# Substitutions in a minibinder against a DUF2262 domain-containing protein

The target is a DUF2262 domain-containing protein from Gammaproteobacteria.

Target sequence: MKLLENGEAHNKDRQATLESSSHAKDVKRQEAMYEEVLKNLRKSEKFEGALEGELIFKGSTVTIRLEPNGDPIESVKSLALKYLLSLEKYESTALDKLVEDCFSMYNDDWRDEEDPVLTKEEFISNLTLYHIEFLSSDSVDFFHSENDMFGGHSLIPQSFDGESFTYVQMYG

Starting minibinder sequence: RKKRPPLAYFRYKRGGKTVLLSVPVTPDGEILQFGQRDLDLEADPEIEWLPPDHPLVLRAEAR

Predicted starting complex, target first:
């Protein structure tokens, strides 16, 4: 036990340092991949005038759609780039909005009697970003699955100013 | 109970653009308060409620 203790502690410290440096490089590679996604969008078969693509975020596929909705497509692409270059930040603020609007509603009203009361962390762990729509030069929808907390509806934090999420919509 | 609430859809002008929004409702049509709202859903004259078979609602549900 003592023979491995110092070696394991030293390796853990070095490994944590290496993982921190590796994480920064992974973030930059991810951002470059997202920029490439925006350069290679395809025409939507479902929505005339829309462009579509997909990316990997936190190990899952997230699809994206850009719908100009009367705005120049380059303005919508600029909005998308802004969000995708800071996707962890924007998802975190989207989750904060979901907690603000939906957490107590689940625990107090929607939860079945036999199911446990969730902590905020447990509530968040049930939310998975799976689709993002950029609906103009300043409108963004972040679609989340919700693990049957709300009957299988998607939950969508929405921004209407290209900055903050101010509304949550159920979808489906 | 994990029942899916029905959604009511409306058009609303925001930042000079018309957007389509929704809110959950009870089966009787009462709005379930769902988070912070900057809209007075019962009094704002700019809100245009849409029936469930409206083409915009059908498009939105195909998203």
């Amino acid at each position: 036990m003592k023979l491995l203790e110092n070696g394991e502690a030293h390796n853990k410290d070095r490994q944590a340092t290496l993982e921190s440096s590796s994480h920064a490089k992974d973030v930059k590679r991810q951002e470059a991949m997202y920029e490439e996604v925006l350069k290679n969008l395809r025409k939507s078969e479902k929505f005339e005038g829309a462009l579509e693509g997909e990316l990997i975020f936190k190990g899952s596929t997230v699809t994206i759609r850009l719908e100009p909705n009367g705005d120049p497509i380059e303005s919508v692409k600029s909005l998308a780039l802004k969000y995708l270059l800071s996707l962890e930040k924007y998802e975190s603020t989207a989750l904060d909005k979901l907690v603000e609007d939906c957490f107590s509603m689940y625990n107090d009203d929607w939860r079945d009697e036999e199911d446990p009361v969730l902590t905020k962390e447990e509530f968040i762990s049930n939310l998975t970003l799976y689709h993002i729509e950029f609906l103009s030069s300043d409108s963004v929808d972040f679609f989340h699955s919700e693990n049957d907390m709300f009957g299988g509806h998607s939950l969508i934090p929405q921004s209407f100013d290209g900055e903050s999420f101010t509304y949550v919509q159920m979808y489906g | 109970r994990k029942k899916r609430p029905p959604l009511a859809y409306f058009r609303y002008k925001r930042g000079g653009k018309t957007v389509l929004l929704s809110v959950p409702v009870t089966p009787d049509g009462e709005i379930l308060q769902f988070g912070q709202r900057d809209l007075d859903l019962e009094a704002d004259p700019e809100i245009e409620w849409l029936p469930p078979d409206h083409p915009l609602v059908l498009r939105a549900e195909a998203r």

All structures and effects on binding are computational judgments of a modelled interface, not measurements.

## Leu32 to Pro

Replacing the binder's loop residue Leu32 with Pro is a predicted loss relative to the starting design. Neither version is placed reliably on the target, so contacts cannot explain the difference. Proline restricts the backbone and offers less hydrophobic surface, either of which might matter. Leu32 stays.

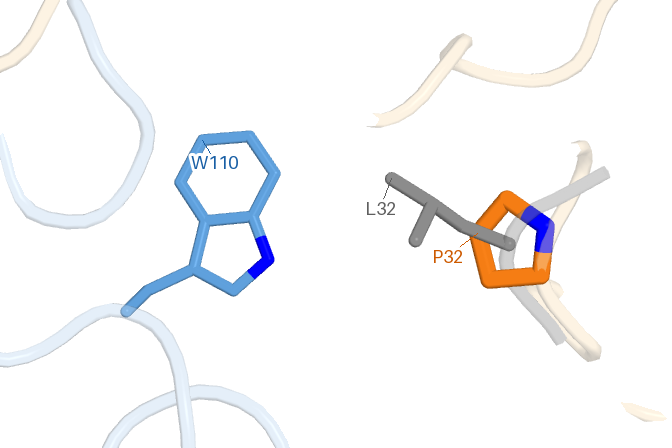
Leu32 to Pro near target Trp110, with the old side chain in gray, the new one in orange and the target in blue. In every panel, a dashed line is a polar contact in that particular model; the description keeps to bonds found in a majority of the models.

## Arg1 to Met

Changing Arg1 to Met, at the binder's N terminus, is predicted to be harmless. Whereas the starting design has no dependable pose, the mutant rests Met1 against target Asp112 and hydrogen bonds to it through the backbone. These contacts bring no clear advantage, and the substitution is not adopted.

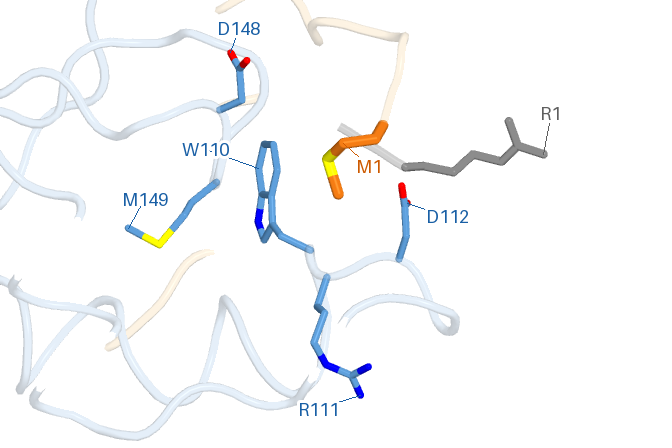
Arg1 to Met, with target Trp110, Arg111, Asp112, Asp148 and Met149.

## Arg59 to Glu

The substitution of Arg59 to Glu in the binder's helix leaves predicted binding about the same. The charge is reversed, but Glu59 finds no lasting partner on the target, and the starting pose is too uncertain to show what arginine does. The starting design stands.

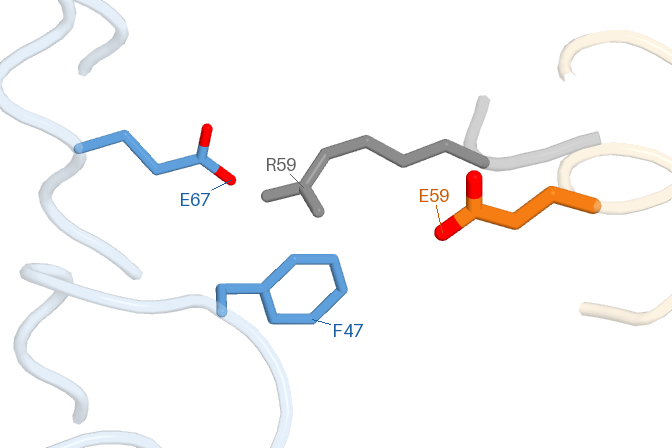
Arg59 to Glu, shown with target Phe47 and Glu67.

## Ser22 to Asp

In the binder's second strand, Ser22 to Asp is predicted to be harmful. The binding geometry is uncertain both before and after. Aspartate adds a negative charge and is generally a poor strand former, but these are only possible causes. Ser22 is retained.

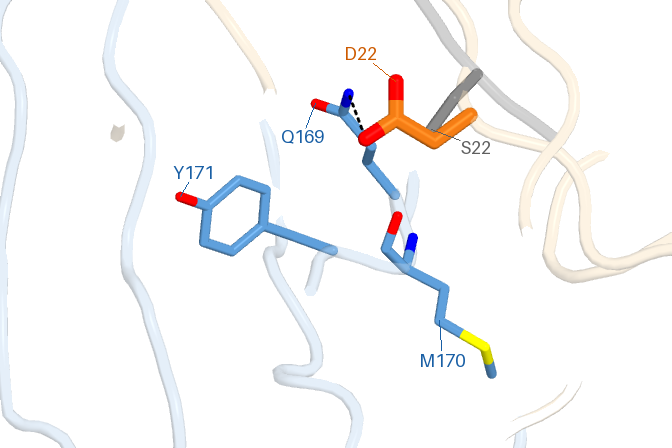
Ser22 to Asp beside target Gln169, Met170 and Tyr171.

## Phe34 to Tyr

A predicted loss follows from Phe34 to Tyr in a binder loop. The substitution adds only a hydroxyl to the ring, which can be costly if buried without a partner. With no trustworthy pose for either design, that explanation cannot be checked. The mutant is set aside.

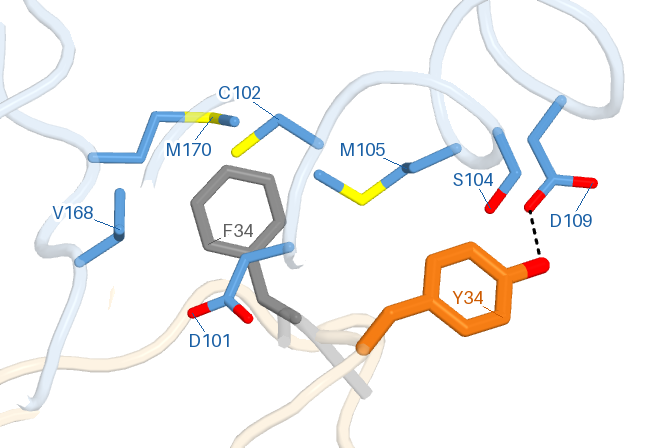
Phe34 to Tyr among target residues including Asp101, Cys102, Met105 and Met170.

## Phe10 to Asp

The mutant carrying Phe10 to Asp, in the binder's first strand, shows a predicted loss. Neither design settles convincingly on the target. Exchanging an aromatic side chain for a short, charged one may weaken the binder's own sheet, although no contact evidence establishes this. Phe10 stays.

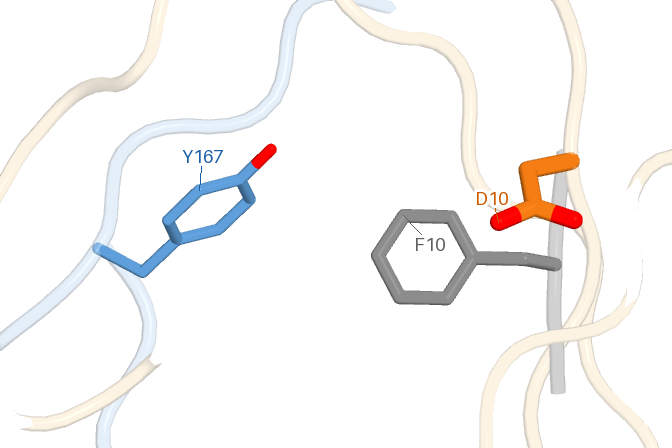
Phe10 to Asp, with target Tyr167.

## Gln36 to Trp

Gln36 to Trp, in a binder loop, is predicted to be neutral. A large aromatic ring in place of a polar amide leaves the binder's position as uncertain as before, so there are no contacts to compare. The starting sequence remains the best design so far.

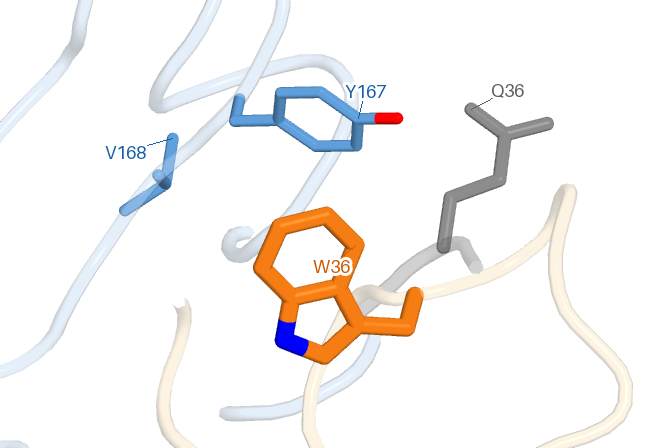
Gln36 to Trp near target Tyr167 and Val168, with the old binder superimposed on the new pose.

## Pro5 to Tyr

Changing Pro5 to Tyr in the binder's N-terminal loop gives a predicted gain. The proline version has no reliable placement, whereas Tyr5 lies against target Trp110 and its backbone hydrogen bonds to target His153.

The aromatic ring plausibly suits the broad face of the tryptophan. Removing proline also frees a backbone amide and relaxes the loop's geometry, so both side chain and backbone may contribute. This mutant becomes the best design so far.

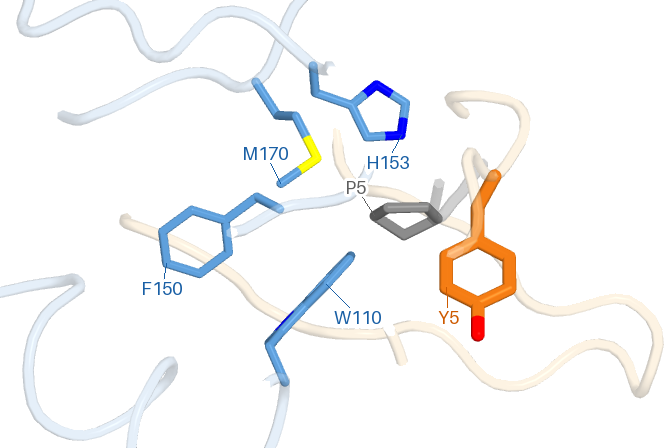
Pro5 to Tyr, with target Trp110, Phe150, His153 and Met170.

## Leu20 to Val

Leu20 to Val, in the binder's second strand, is predicted to be helpful. Leucine only grazes target Gln158 and Gln169, and valine only grazes Gln169, so local contacts explain little.

The new interactions appear elsewhere. Binder Lys2 forms a salt bridge with target Asp112, and the backbone of binder Lys3 hydrogen bonds to target Trp110 and to the backbone of target Gly151. Valine favors strand conformations and may help seat the binder as a whole. Val20 is carried forward with Tyr5.

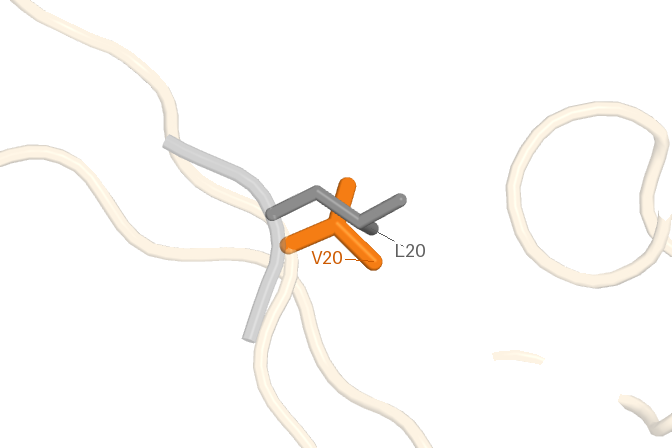
Leu20 to Val, with no target residue near enough to be drawn.

## Ser22 to His

Replacing the binder's Ser22 with His causes a large predicted loss. In the best design so far, this strand serine hydrogen bonds to the backbone of target Met170; with histidine, the binder no longer has a dependable pose. A site so close to the target backbone probably suits a small hydroxyl better than a ring. Ser22 is kept.

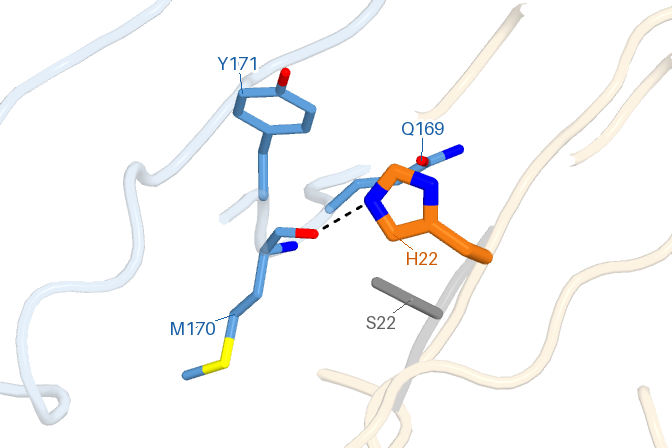
Ser22 to His beside target Gln169, Met170 and Tyr171.

## Ala62 to Gly

At the end of the binder's helix, Ala62 to Gly is predicted to be harmful. The alanine backbone hydrogen bonds to target Lys46, while glycine holds no consistent contact. Binder Arg63 also loses its salt bridge with target Glu133, and binder Lys2 loses its bridge with target Asp112 and its packing against Asp148.

New packing between binder Lys3 and target Trp110 apparently does not compensate. Glycine's flexibility may fray the helix end and unsettle the neighboring arginine. Ala62 stays.

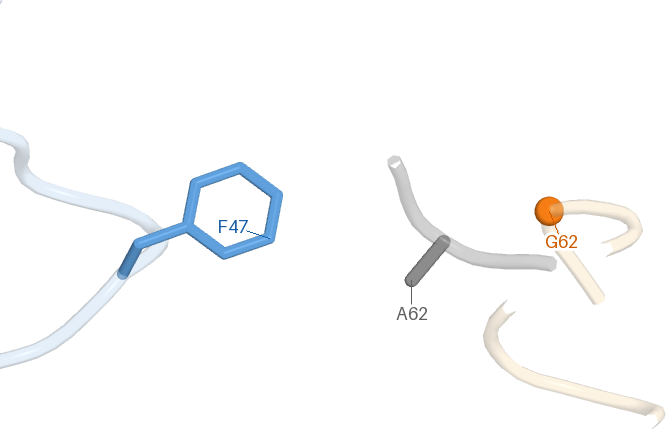
Ala62 to Gly next to target Phe47.

## Arg63 to Val

The substitution of Arg63 to Val at the binder's C terminus is a predicted loss. Arginine forms salt bridges with target Glu133 and Asp141 and lies against Phe143 and Tyr171. Valine touches target His131 and Phe143 but cannot pair with the acids.

Elsewhere, binder Lys3 gains packing with target Trp110, and binder Tyr9 and Val20 gain contacts with target Tyr171. Binder Lys2 loses its bridge to target Asp112, and binder Phe34 leaves target Phe150 and Leu155. The acidic and aromatic patch around position 63 seems to prefer a long, positive side chain, and Arg63 is retained.

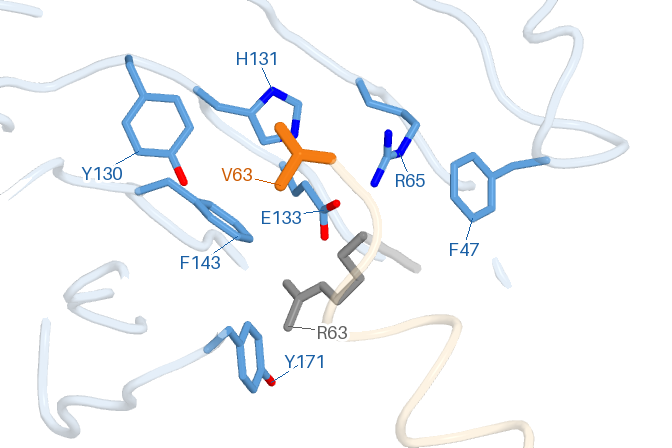
Arg63 to Val among target residues including Phe47, His131, Glu133, Phe143 and Tyr171.

## Ser22 to Phe

Ser22 to Phe in the binder's second strand is predicted to be harmful. It removes the hydroxyl that bonds to the backbone of target Met170, and the binder's placement becomes uncertain. Aspartate, histidine and phenylalanine differ widely in chemistry, yet all are larger than serine and lack its hydroxyl, suggesting that size, the hydrogen bond or both matter here. The mutant is dropped.

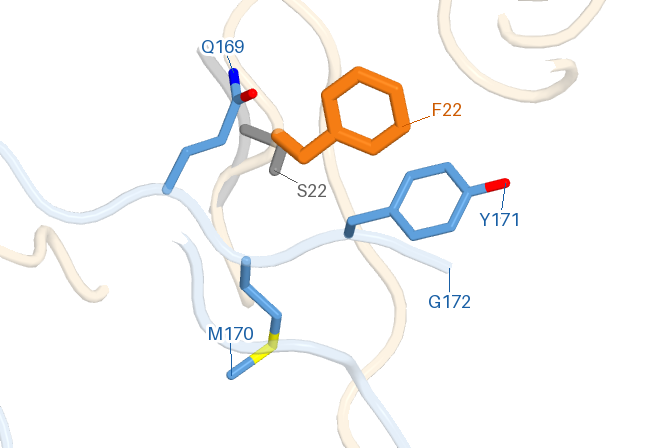
Ser22 to Phe, with target Gln169, Met170, Tyr171 and Gly172.

## Pro24 to Leu

A large predicted loss accompanies Pro24 to Leu in the binder's second strand. Proline nestles against target Trp110 and Met170, whereas the leucine mutant cannot be positioned with confidence. Hydrophobic character alone therefore seems insufficient, and the compact ring or its hold on the backbone is probably what fits. Pro24 stays.

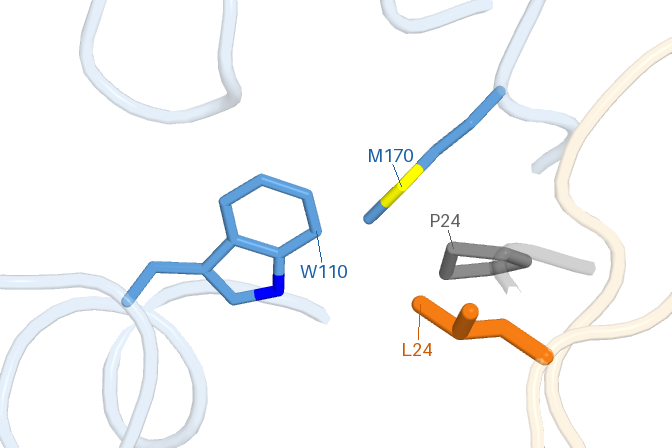
Pro24 to Leu near target Trp110 and Met170.

## Arg1 to Met alongside Tyr5 and Val20

Made in the binder that now carries Tyr5 and Val20, Arg1 to Met yields a predicted gain. Neither terminal residue contacts the target steadily, so the effect appears indirect. Binder Lys3 gains packing against target Trp110 and a hydrogen bond to its backbone, and binder Arg4 gains a hydrogen bond to target His153. Meanwhile, binder Lys2 loses its salt bridge with target Asp112, and binder Phe34 parts from target Phe150 and Leu155.

The same substitution is neutral in the starting design, which suggests that its benefit depends on an already seated loop. Met1 joins the best design so far.

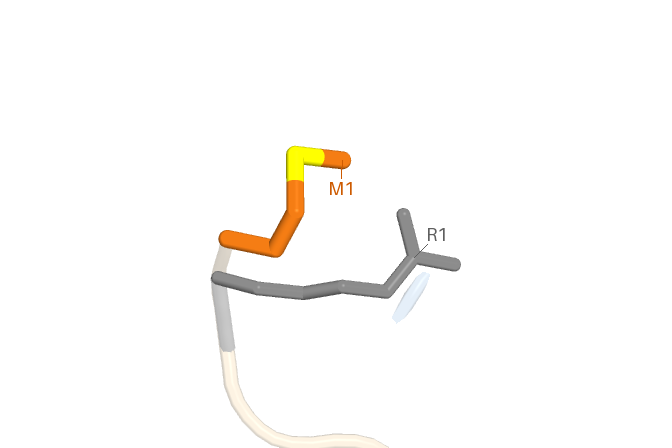
Arg1 to Met, with no target residue within drawing range.

## Glu61 to Gln

Glu61 to Gln in the binder's helix is predicted to be harmless. Glutamate touches target Gly172 and hydrogen bonds to its backbone, while glutamine keeps no regular contact. A new hydrogen bond between binder Asp38 and target Tyr167 may offset this, or the original contact may contribute little. Glu61 is retained.

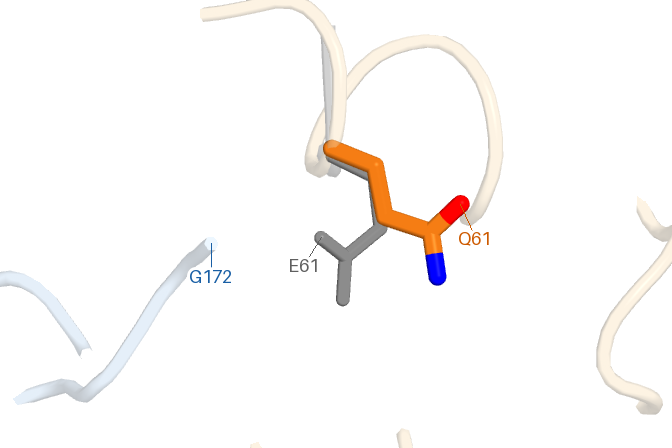
Glu61 to Gln beside target Gly172.

## Lys17 to Leu

Changing Lys17 to Leu in the binder's second strand produces a large predicted gain. Lysine forms a salt bridge with target Asp138, whereas leucine sits against target Leu135 and Ser136. Binder Leu32 also gains packing with target Met105, binder Glu61 meets target Tyr171, and binder Arg63 trades its bridge to target Asp141 for one to Glu67. Packing is lost between binder Tyr9 and target Tyr171, and between binder Leu21 and target Tyr167.

Salt bridges open to water often contribute little, so a nonpolar contact with Leu135 may be worth more. The adjustments across the interface could also account for part of the effect. Leu17 is carried forward.

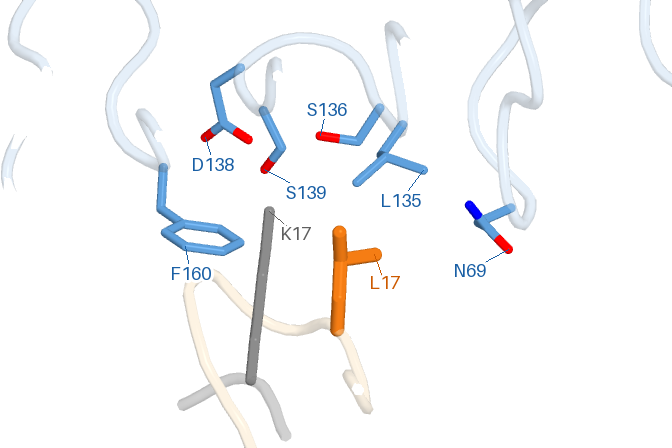
Lys17 to Leu among target residues including Leu135, Ser136, Asp138 and Phe160.

## Arg1 to Met, Pro5 to Tyr, Lys17 to Leu and Leu20 to Val together

The best design overall combines these four substitutions. It shows a large predicted gain over the starting design, and its interface is modelled with confidence.

Final sequence: MKKRYPLAYFRYKRGGLTVVLSVPVTPDGEILQFGQRDLDLEADPEIEWLPPDHPLVLRAEAR

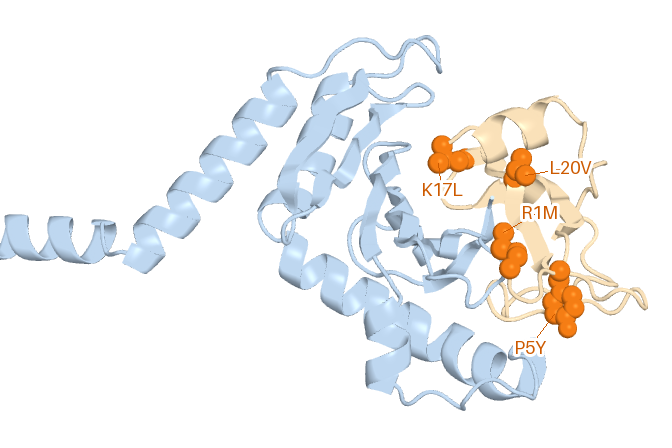
The final complex, with the target in pale blue, the binder in pale orange and the substituted side chains Met1, Tyr5, Leu17 and Val20 as orange spheres.

The predictions favor a binder that covers the target's hydrophobic surface around Trp110, Met105 and Met170. On the binder, this means an aromatic residue at position 5, proline at 24 and nonpolar side chains at 7, 32 and 34. Binder Lys3 and Arg4 add hydrogen bonds around target Trp110, Gly151 and His153, although neither is tested by substitution.

Along the binder's second strand, the favored residues are a hydrophobic leucine at 17, facing target Leu135, and a small serine at 22, bonding to the backbone of target Met170. Val20 and Met1 appear to help indirectly. At the C terminus, the predictions prefer helix-supporting alanine at 62 and arginine at 63, which reaches target Glu67 and Glu133 while lying against Phe47 and Phe143. Binder Lys2, Arg37 and Arg59 form further salt bridges with target Asp115, Asp101 and Glu67, respectively, but not every charge pair needs preserving: those to target Asp112, Asp138 and Asp141 disappear in mutants with predicted gains.

The predictions argue most strongly against histidine at binder position 22 and leucine at 24. They also disfavor phenylalanine at 22, glycine at 62 and valine at 63. Aspartate at 10 or 22, proline at 32 and tyrosine at 34 are predicted to be harmful as well, though that evidence comes from designs whose placement on the target is uncertain.